# Shaping a nanobody against a HEPN domain protein

Our target was a HEPN domain protein from Methanobrevibacter curvatus. The site was a mostly helical surface, with hydrophobic side chains lying among charged ones.

Target sequence: MEQYETSINRSYYAVFHVANALLVKKGIRTKTHSGTISEFGKQYVNLDNFEKEIFNIFPNLEEIREDVDYDVFNTVNEIKADKSLEKAEIFIGECRRFL

Starting nanobody: QVQLVESGGGLVQPGGSLRLSCAASGSTSSNPILGWYRQAPGKQRELVAHITSSGYTLYADSVKGRFTISRDNAKNTVYLQMNSLKPEDTAVYYCNEIRRRNGGLIELLGDLEYSWGQGTQVTVSS

In silico complex, binder last:
Amino acid sequence: MEQYETSINRSYYAVFHVANALLVKKGIRTKTHSGTISEFGKQYVNLDNFEKEIFNIFPNLEEIREDVDYDVFNTVNEIKADKSLEKAEIFIGECRRFL
Amino acid sequence: QVQLVESGGGLVQPGGSLRLSCAASGSTSSNPILGWYRQAPGKQRELVAHITSSGYTLYADSVKGRFTISRDNAKNTVYLQMNSLKPEDTAVYYCNEIRRRNGGLIELLGDLEYSWGQGTQVTVSS
């Protein structure tokens, strides 16, 4: 369903934009999705106390988004969309500690 | 207006078990994320576990394999089964709810609301 694919993409991009905002706060800019994920892990997990298990949501949502973008045979459904939204909510909640 | 009420804390020997409960009441989201955090003296509040309405669970590394989070959606209650307790688990344990603000999407940081209980003391001491 188109609306579930949109929700999965919005979940990822919400996480991406919040993570990018936190990197910009440190004066750091990145060019790629993978670069943003890697630099966020370095700055907030390795060098600060961002919870590692919550950080792992970030690359997980990128992988899910990529699968949706390329998948003529992928069954995107309400359960996958709801889980992505819930994961994003947890990640953004942890981000609030660093604002 | 969400009210979160924890119970089940207490004093226990190392290696022992406790089960925490938290009932959520009042105005609640249809799909809240529930969780447990803890705060030891002199430390920041830290994650213990989350559980979503869809059943997705997430645990801090320090408690994996020893703690189990579960929920009863009909009662809007979250549980934390704590086994193999260590002195390092001594803390005040706080129940947590994350929900979206009225009609909001997660497009903005302010779209999420947090509710916290008053906490229940867990002391692991030999």

All structures and binding outcomes here were computed, and none was measured in a laboratory. Numbering runs sequentially along each chain, without an antibody scheme. Substitutions always belong to the nanobody, and each variant was built on and compared with the current lead, initially the starting design.

## CDR2 and target E86

We began with T52Y/G110Y, and predicted affinity fell sharply. In CDR2, binder T52 had rested against target E86 and hydrogen-bonded to it, while binder G110 in CDR3 had no steady partner. The variant could not be placed reliably, so crowding by tyrosine was only a possible cause.

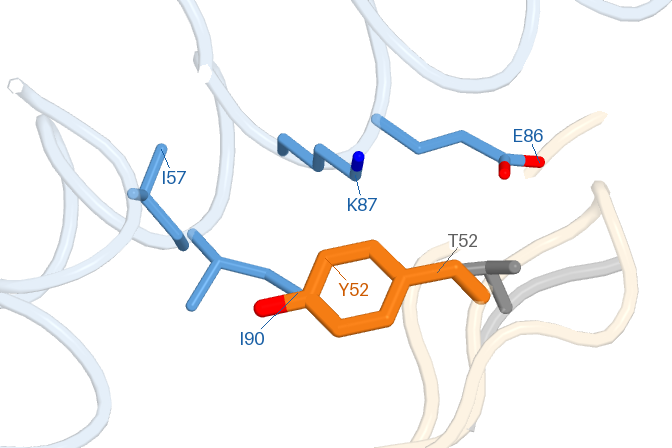
T52Y overlaid on the earlier pose near target E86 and I90, with the old side chain gray, the new one orange and target residues blue. In every panel, a dashed line is a polar contact in that particular model; the text follows the consensus of the predictions, so the two can differ.

T52R/L105S was far inferior by the score. Binder L105 had held no steady contact, and no dependable pose emerged. Arginine could in principle pair with target E86, but may have been too long for threonine's place.

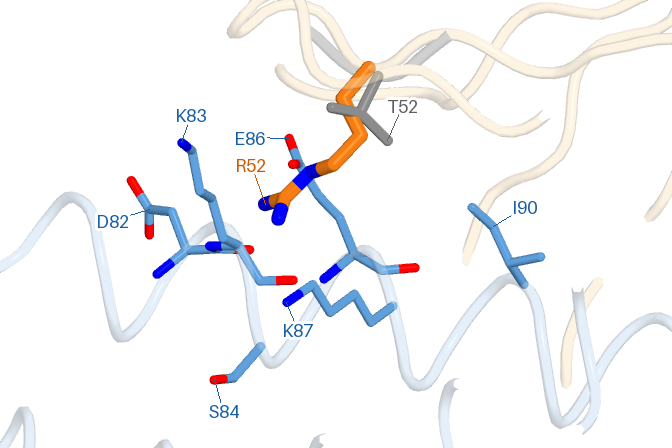
T52R overlaid on the earlier pose, near target E86 and K87.

Y56L/E107Y left predicted affinity about level and was not kept. Leucine retained tyrosine's contact with target K87 but missed I90. Binder position 107 lost its salt bridge to target R10, and binder L112 its backbone hydrogen bond to target R96. Apparently these contacts were dispensable here.

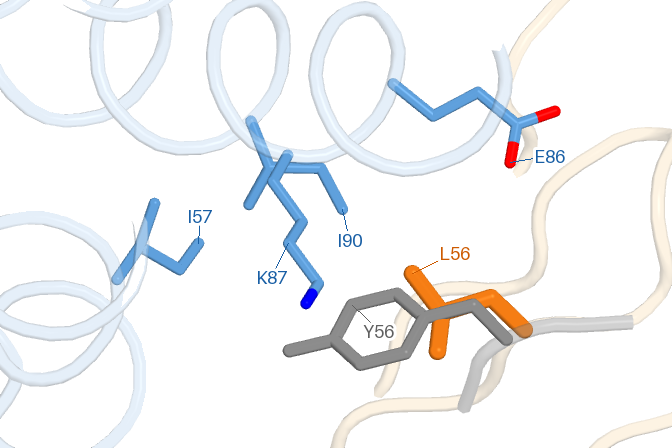
Y56L beside target K87 and I90.

With S54R/Y59F, the modelled interaction became much weaker. Binder S54 had hydrogen-bonded to target E86 through backbone and side chain, whereas binder Y59 only grazed target E53. Losing serine's small hydroxyl-bearing side chain was a plausible cause, though the new geometry was uncertain.

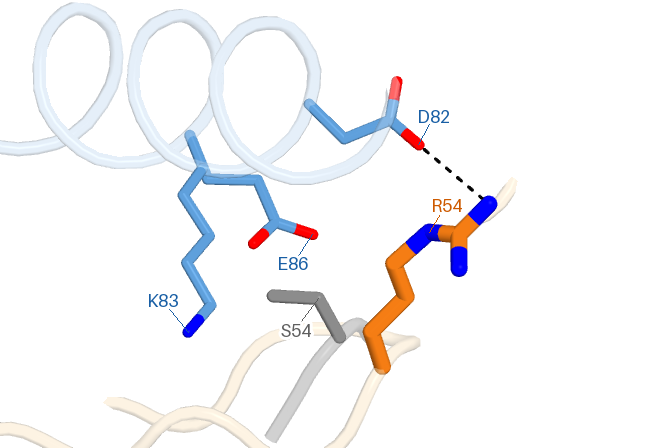
S54R near target D82, K83 and E86.

## CDR3 and the surface around target I92

E107S/L109P raised predicted affinity and became the current lead. Serine gave up the salt bridge to target R10 and just brushed V18. Proline kept leucine's contacts with target V18 and L99 and added packing against I92 and R96, although the backbone hydrogen bond to R96 disappeared. Binder I106 also reached target A88 and I92. Proline's rigid ring may have settled the loop, but neither substitution was tested alone.

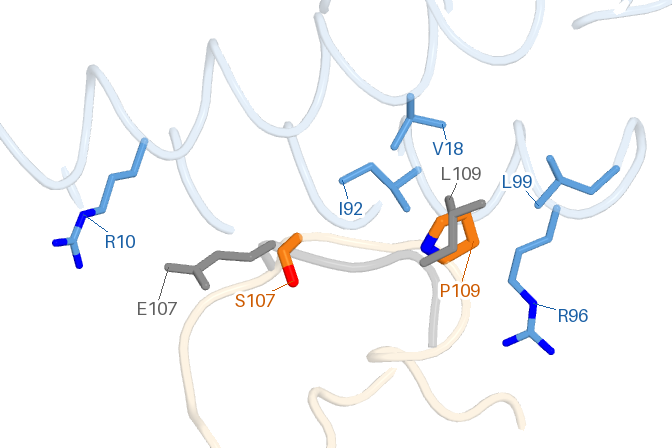
E107S/L109P among target R10, V18, I92, R96 and L99.

## Around target E86, E89 and I90

I33V/R100Y proved far inferior by the score. Binder I33 in CDR1 had touched target E86, E89 and I90, and binder R100 had formed a salt bridge with E89. Tyrosine could not supply that charge, but no trustworthy pose showed the consequences.

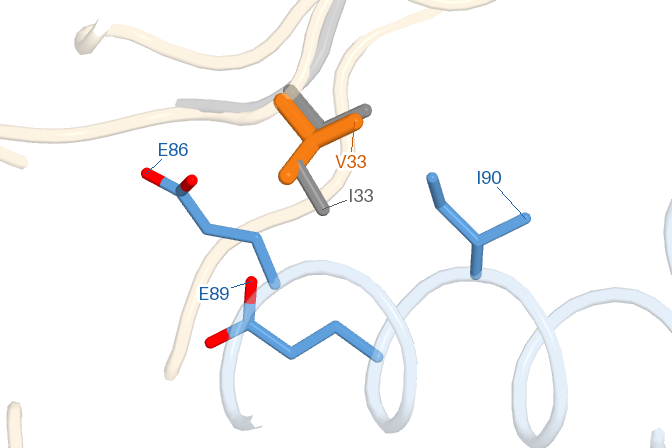
I33V beside target E86, E89 and I90.

Predicted affinity dropped steeply with L58G/R100Q. Glycine removed the side chain that had lain against target E53, I54 and I57, and glutamine removed the charge facing target E89. Either loss might have explained why the placement became uncertain.

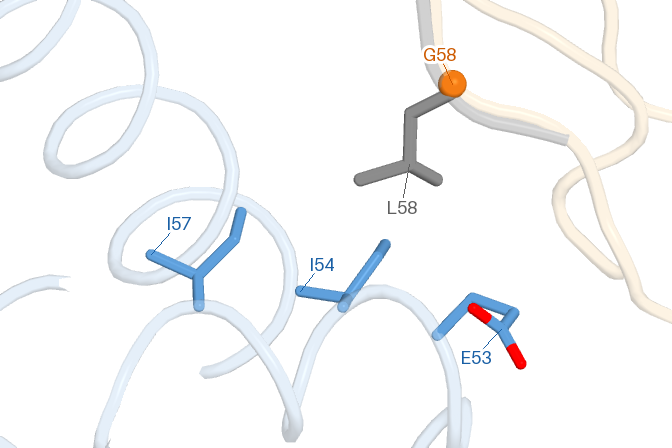
L58G overlaid on the earlier pose, near target E53, I54 and I57.

I33V/S54T left the modelled interaction essentially unchanged, so the current lead stayed. Valine still touched target E86 and I90, though not E89, and threonine kept a side-chain hydrogen bond to E86 while losing the backbone one. Some CDR3 contacts with target I92 and R96 also disappeared. This tolerance of valine pointed to R100Y as the likelier problem in I33V/R100Y.

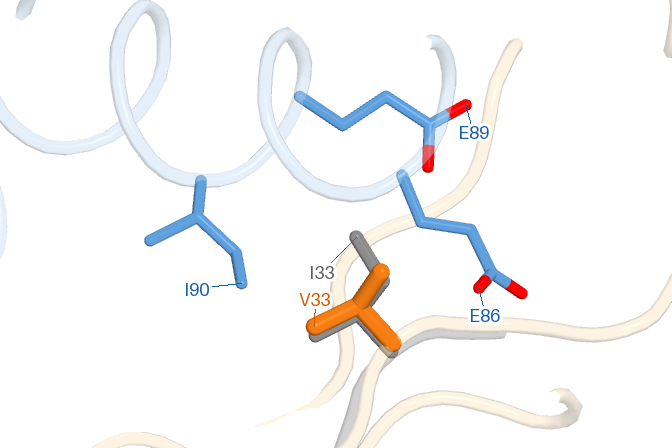
I33V with target E86, E89 and I90.

For T52F/Y56F, predicted affinity fell a long way. Both binder positions lost hydroxyls: T52 had hydrogen-bonded to target E86, and Y56 had leaned on target K83, K87 and I90. No reliable structure resulted, but the earlier tolerance of Y56L made position 52 the stronger suspect.

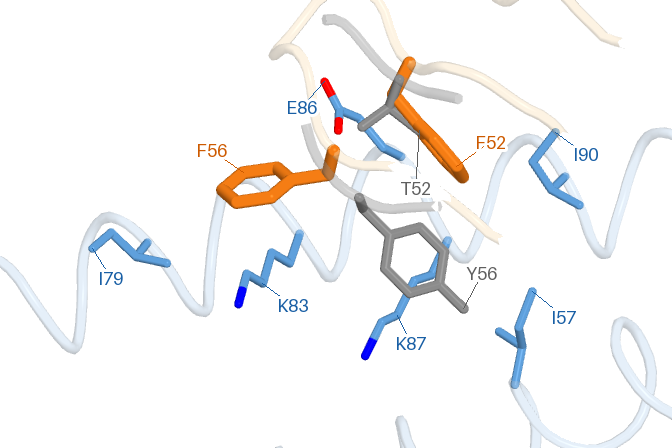
T52F/Y56F near target K83, E86, K87 and I90.

S54N/R100L greatly weakened the modelled interaction. It altered a hydrogen-bond partner of target E86 and removed the salt bridge to target E89. With the pose unresolved, the two effects could not be separated.

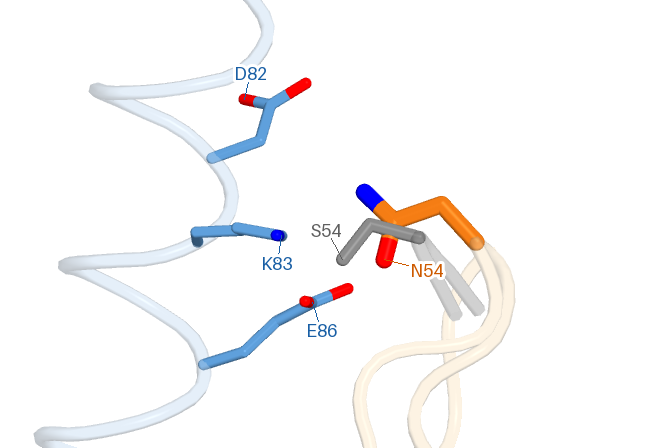
S54N overlaid on the earlier pose, near target K83 and E86.

By the score, I33H/R100N was far inferior. Both new side chains hydrogen-bonded to target E89, but the salt bridge was gone, and histidine lacked isoleucine's contact with target I90. Binder S53 also lost its backbone hydrogen bond to target E86. The new contacts, including a backbone hydrogen bond between binder R45 and target R97, seemed poor compensation.

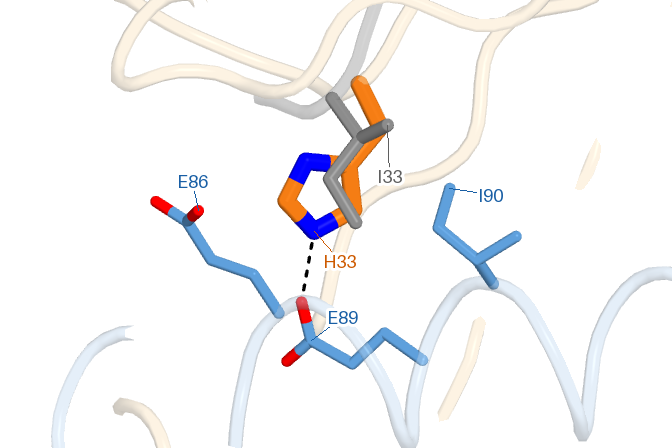
I33H beside target E86, E89 and I90.

## The flanks of CDR2 and CDR3

L58K/S107P lowered predicted affinity sharply. Lysine brought a charge where leucine had met target I54 and I57 as well as E53, and proline constrained a position that had only skimmed target V18. Either could have disturbed the fit, which could no longer be modelled with confidence.

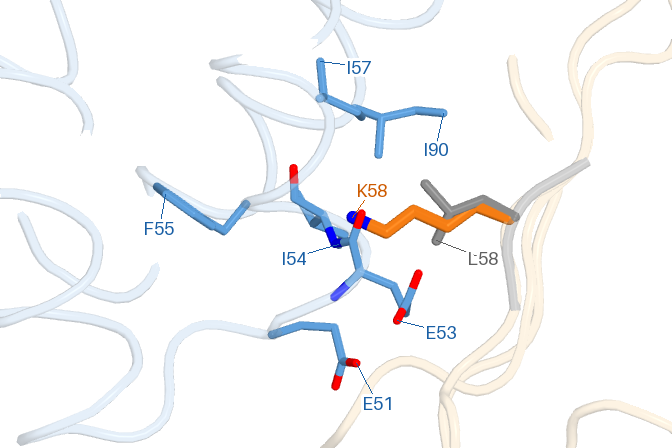
L58K overlaid on the earlier pose, near target E53, I54 and I57.

The modelled interaction was also much weaker with L58N/P109F. Asparagine offered less hydrophobic surface to target I54 and I57, and phenylalanine may have been too bulky for proline's place by target V18 and I92. There was no dependable pose to check this against.

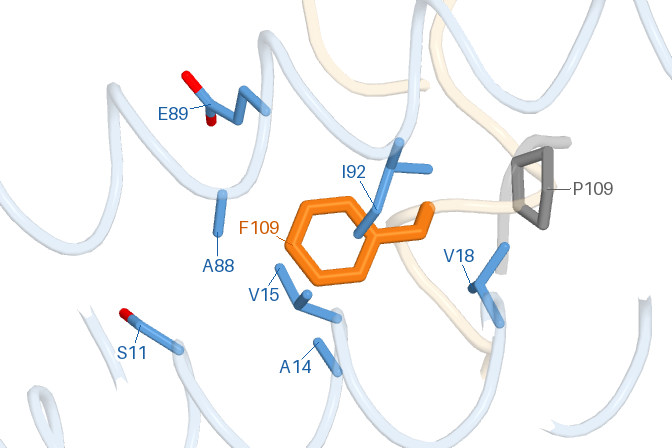
P109F overlaid on the earlier pose, near target A14, V18 and I92.

S53K/Y56S came out far inferior by the score. Binder S53 had hydrogen-bonded to target E86, and binder Y56 had covered target K83, K87 and I90. The new arrangement was unclear, but long lysine perhaps missed serine's geometry while small serine left that surface uncovered.

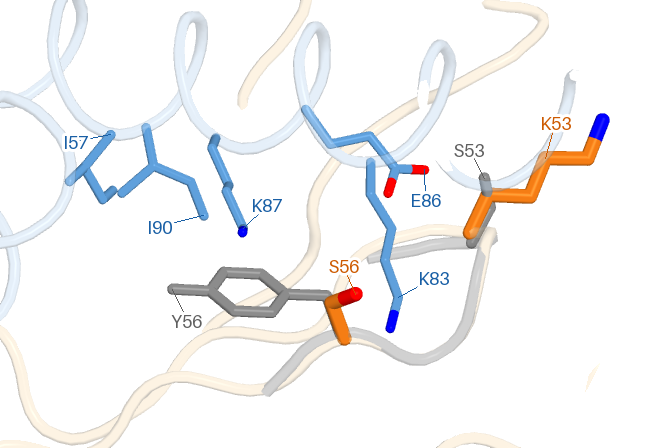
S53K/Y56S overlaid on the earlier pose, near target K83, E86, K87 and I90.

## Around target L85, E89 and I90

With R100T/I106Q, predicted affinity fell heavily. The nanobody shifted, and its residue 100 left target E89 for target E53. Binder I106 had nestled among target A14, L85, A88, E89 and I92, whereas glutamine found no steady partner. A polar amide probably suited that largely hydrophobic patch poorly, though the salt bridge was lost too.

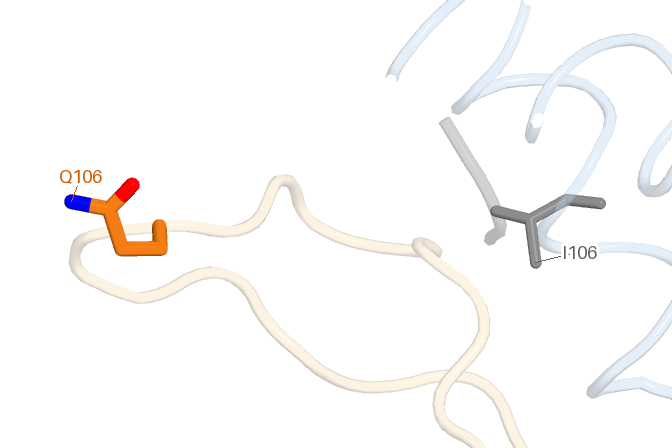
I106Q with the old binder overlaid on the new pose and no target residue close enough to draw.

H50Y/I106V strengthened the modelled interaction, and both substitutions entered the current lead. Tyrosine touched target I90, as histidine had, while valine retained only target L85 from isoleucine's patch. Binder L47 gained a backbone hydrogen bond to target E51, but binder L58 and L105 lost contact with target I57 and R10, respectively. Tyrosine may have covered I90 better, although the contacts did not clearly explain the gain.

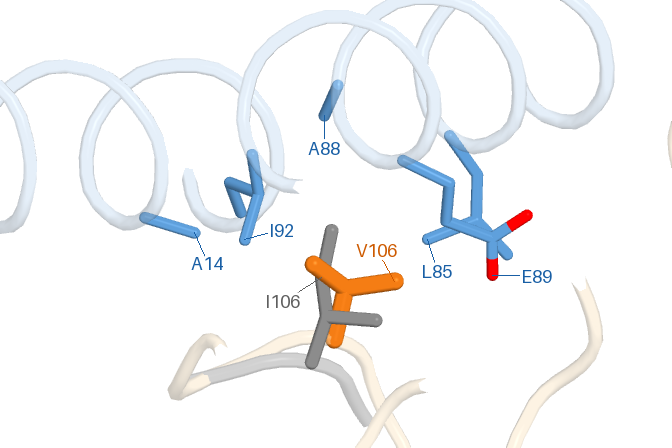
I106V among target A14, L85, A88, E89 and I92.

L58F/R100I was far inferior by the score. Phenylalanine added bulk where leucine had met target E53 and I54, and isoleucine could not pair with the charge of target E89. The pose was uncertain, but the result matched every other variant lacking binder R100.

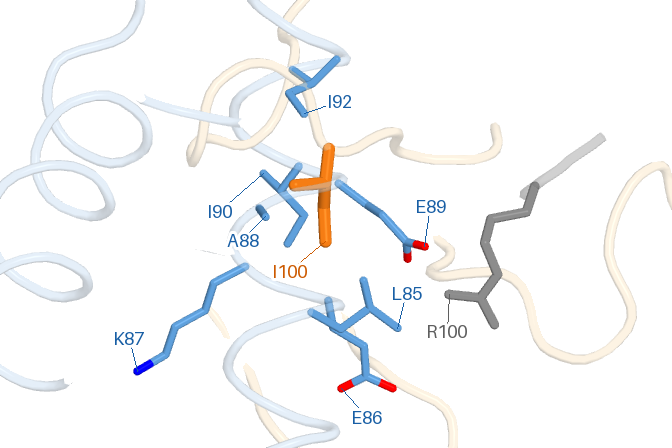
R100I overlaid on the earlier pose, near target E86, E89 and I90.

T52K/V106L sent predicted affinity far down. Lysine removed the hydroxyl facing target E86, and leucine enlarged the side chain beside target L85. No convincing placement emerged. As with T52R, positive charge seemed no substitute for threonine's compact fit.

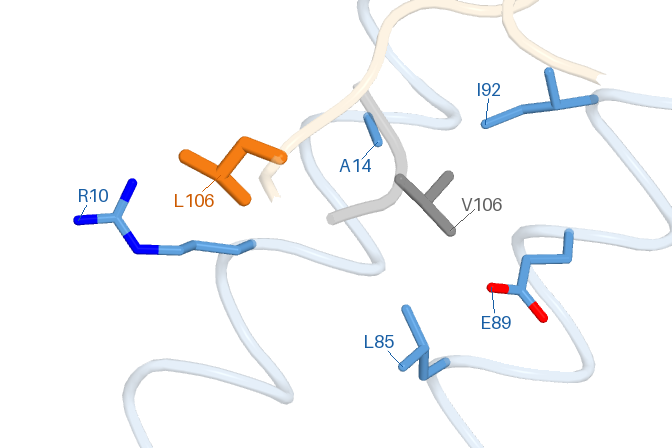
V106L overlaid on the earlier pose, near target A14, L85 and I92.

## CDR3 beside target G93 and R96

L108I/Y114I was superior by the score and was carried forward. Binder residue 108 had no steady contact before or after. Binder I114 kept tyrosine's packing against target G93 and R96 but lost its hydrogen bond to the G93 backbone. Binder V106 and S107 gained contacts with target A88 and A14, respectively, suggesting a subtle resettling of the loop that could not be assigned to either substitution.

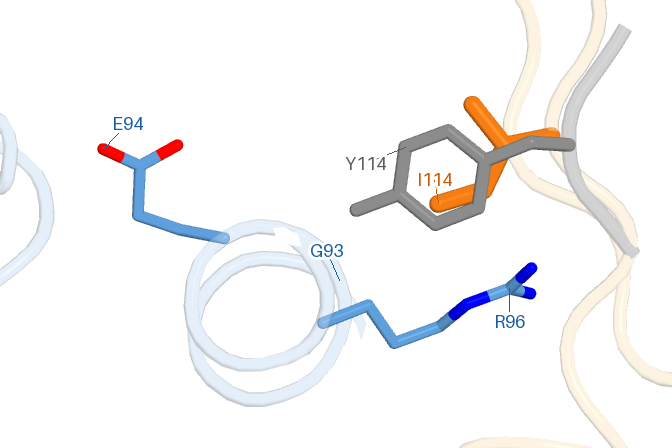
Y114I beside target G93, E94 and R96.

## The whole interface

The best design carried H50Y/I106V/E107S/L108I/L109P/Y114I. It was far superior to the start by the score, with a confidently predicted interface.

Final sequence: QVQLVESGGGLVQPGGSLRLSCAASGSTSSNPILGWYRQAPGKQRELVAYITSSGYTLYADSVKGRFTISRDNAKNTVYLQMNSLKPEDTAVYYCNEIRRRNGGLVSIPGDLEISWGQGTQVTVSS

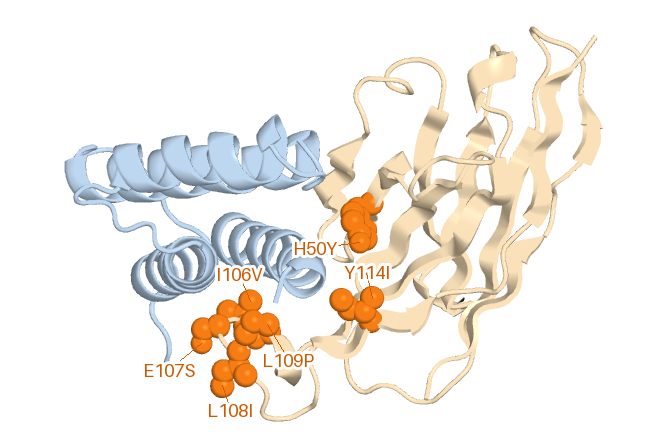
The final complex, with the target pale blue, the binder pale orange and side chains changed from the start as orange spheres.

So what did this target want? The predictions favored small hydroxyl side chains at binder positions 52 to 54 around target E86, and arginine at binder position 100 opposite target E89. Beside these polar anchors, they favored binder Y50 and isoleucine or valine at 33 against target I90, tyrosine or leucine at 56 against target K87, and binder L58 against target I54. In CDR3, they favored the nonpolar binder residues V106, P109, L112 and I114 along target L85, I92 and G93, with no need for a salt bridge to target R10.

The changes to avoid, by these predictions, were enlarging binder T52, placing long basic side chains at 53 or 54, and replacing R100 or L58. Because substitutions always came in pairs, these preferences remained inferences, best supported at binder positions 52, 58 and 100.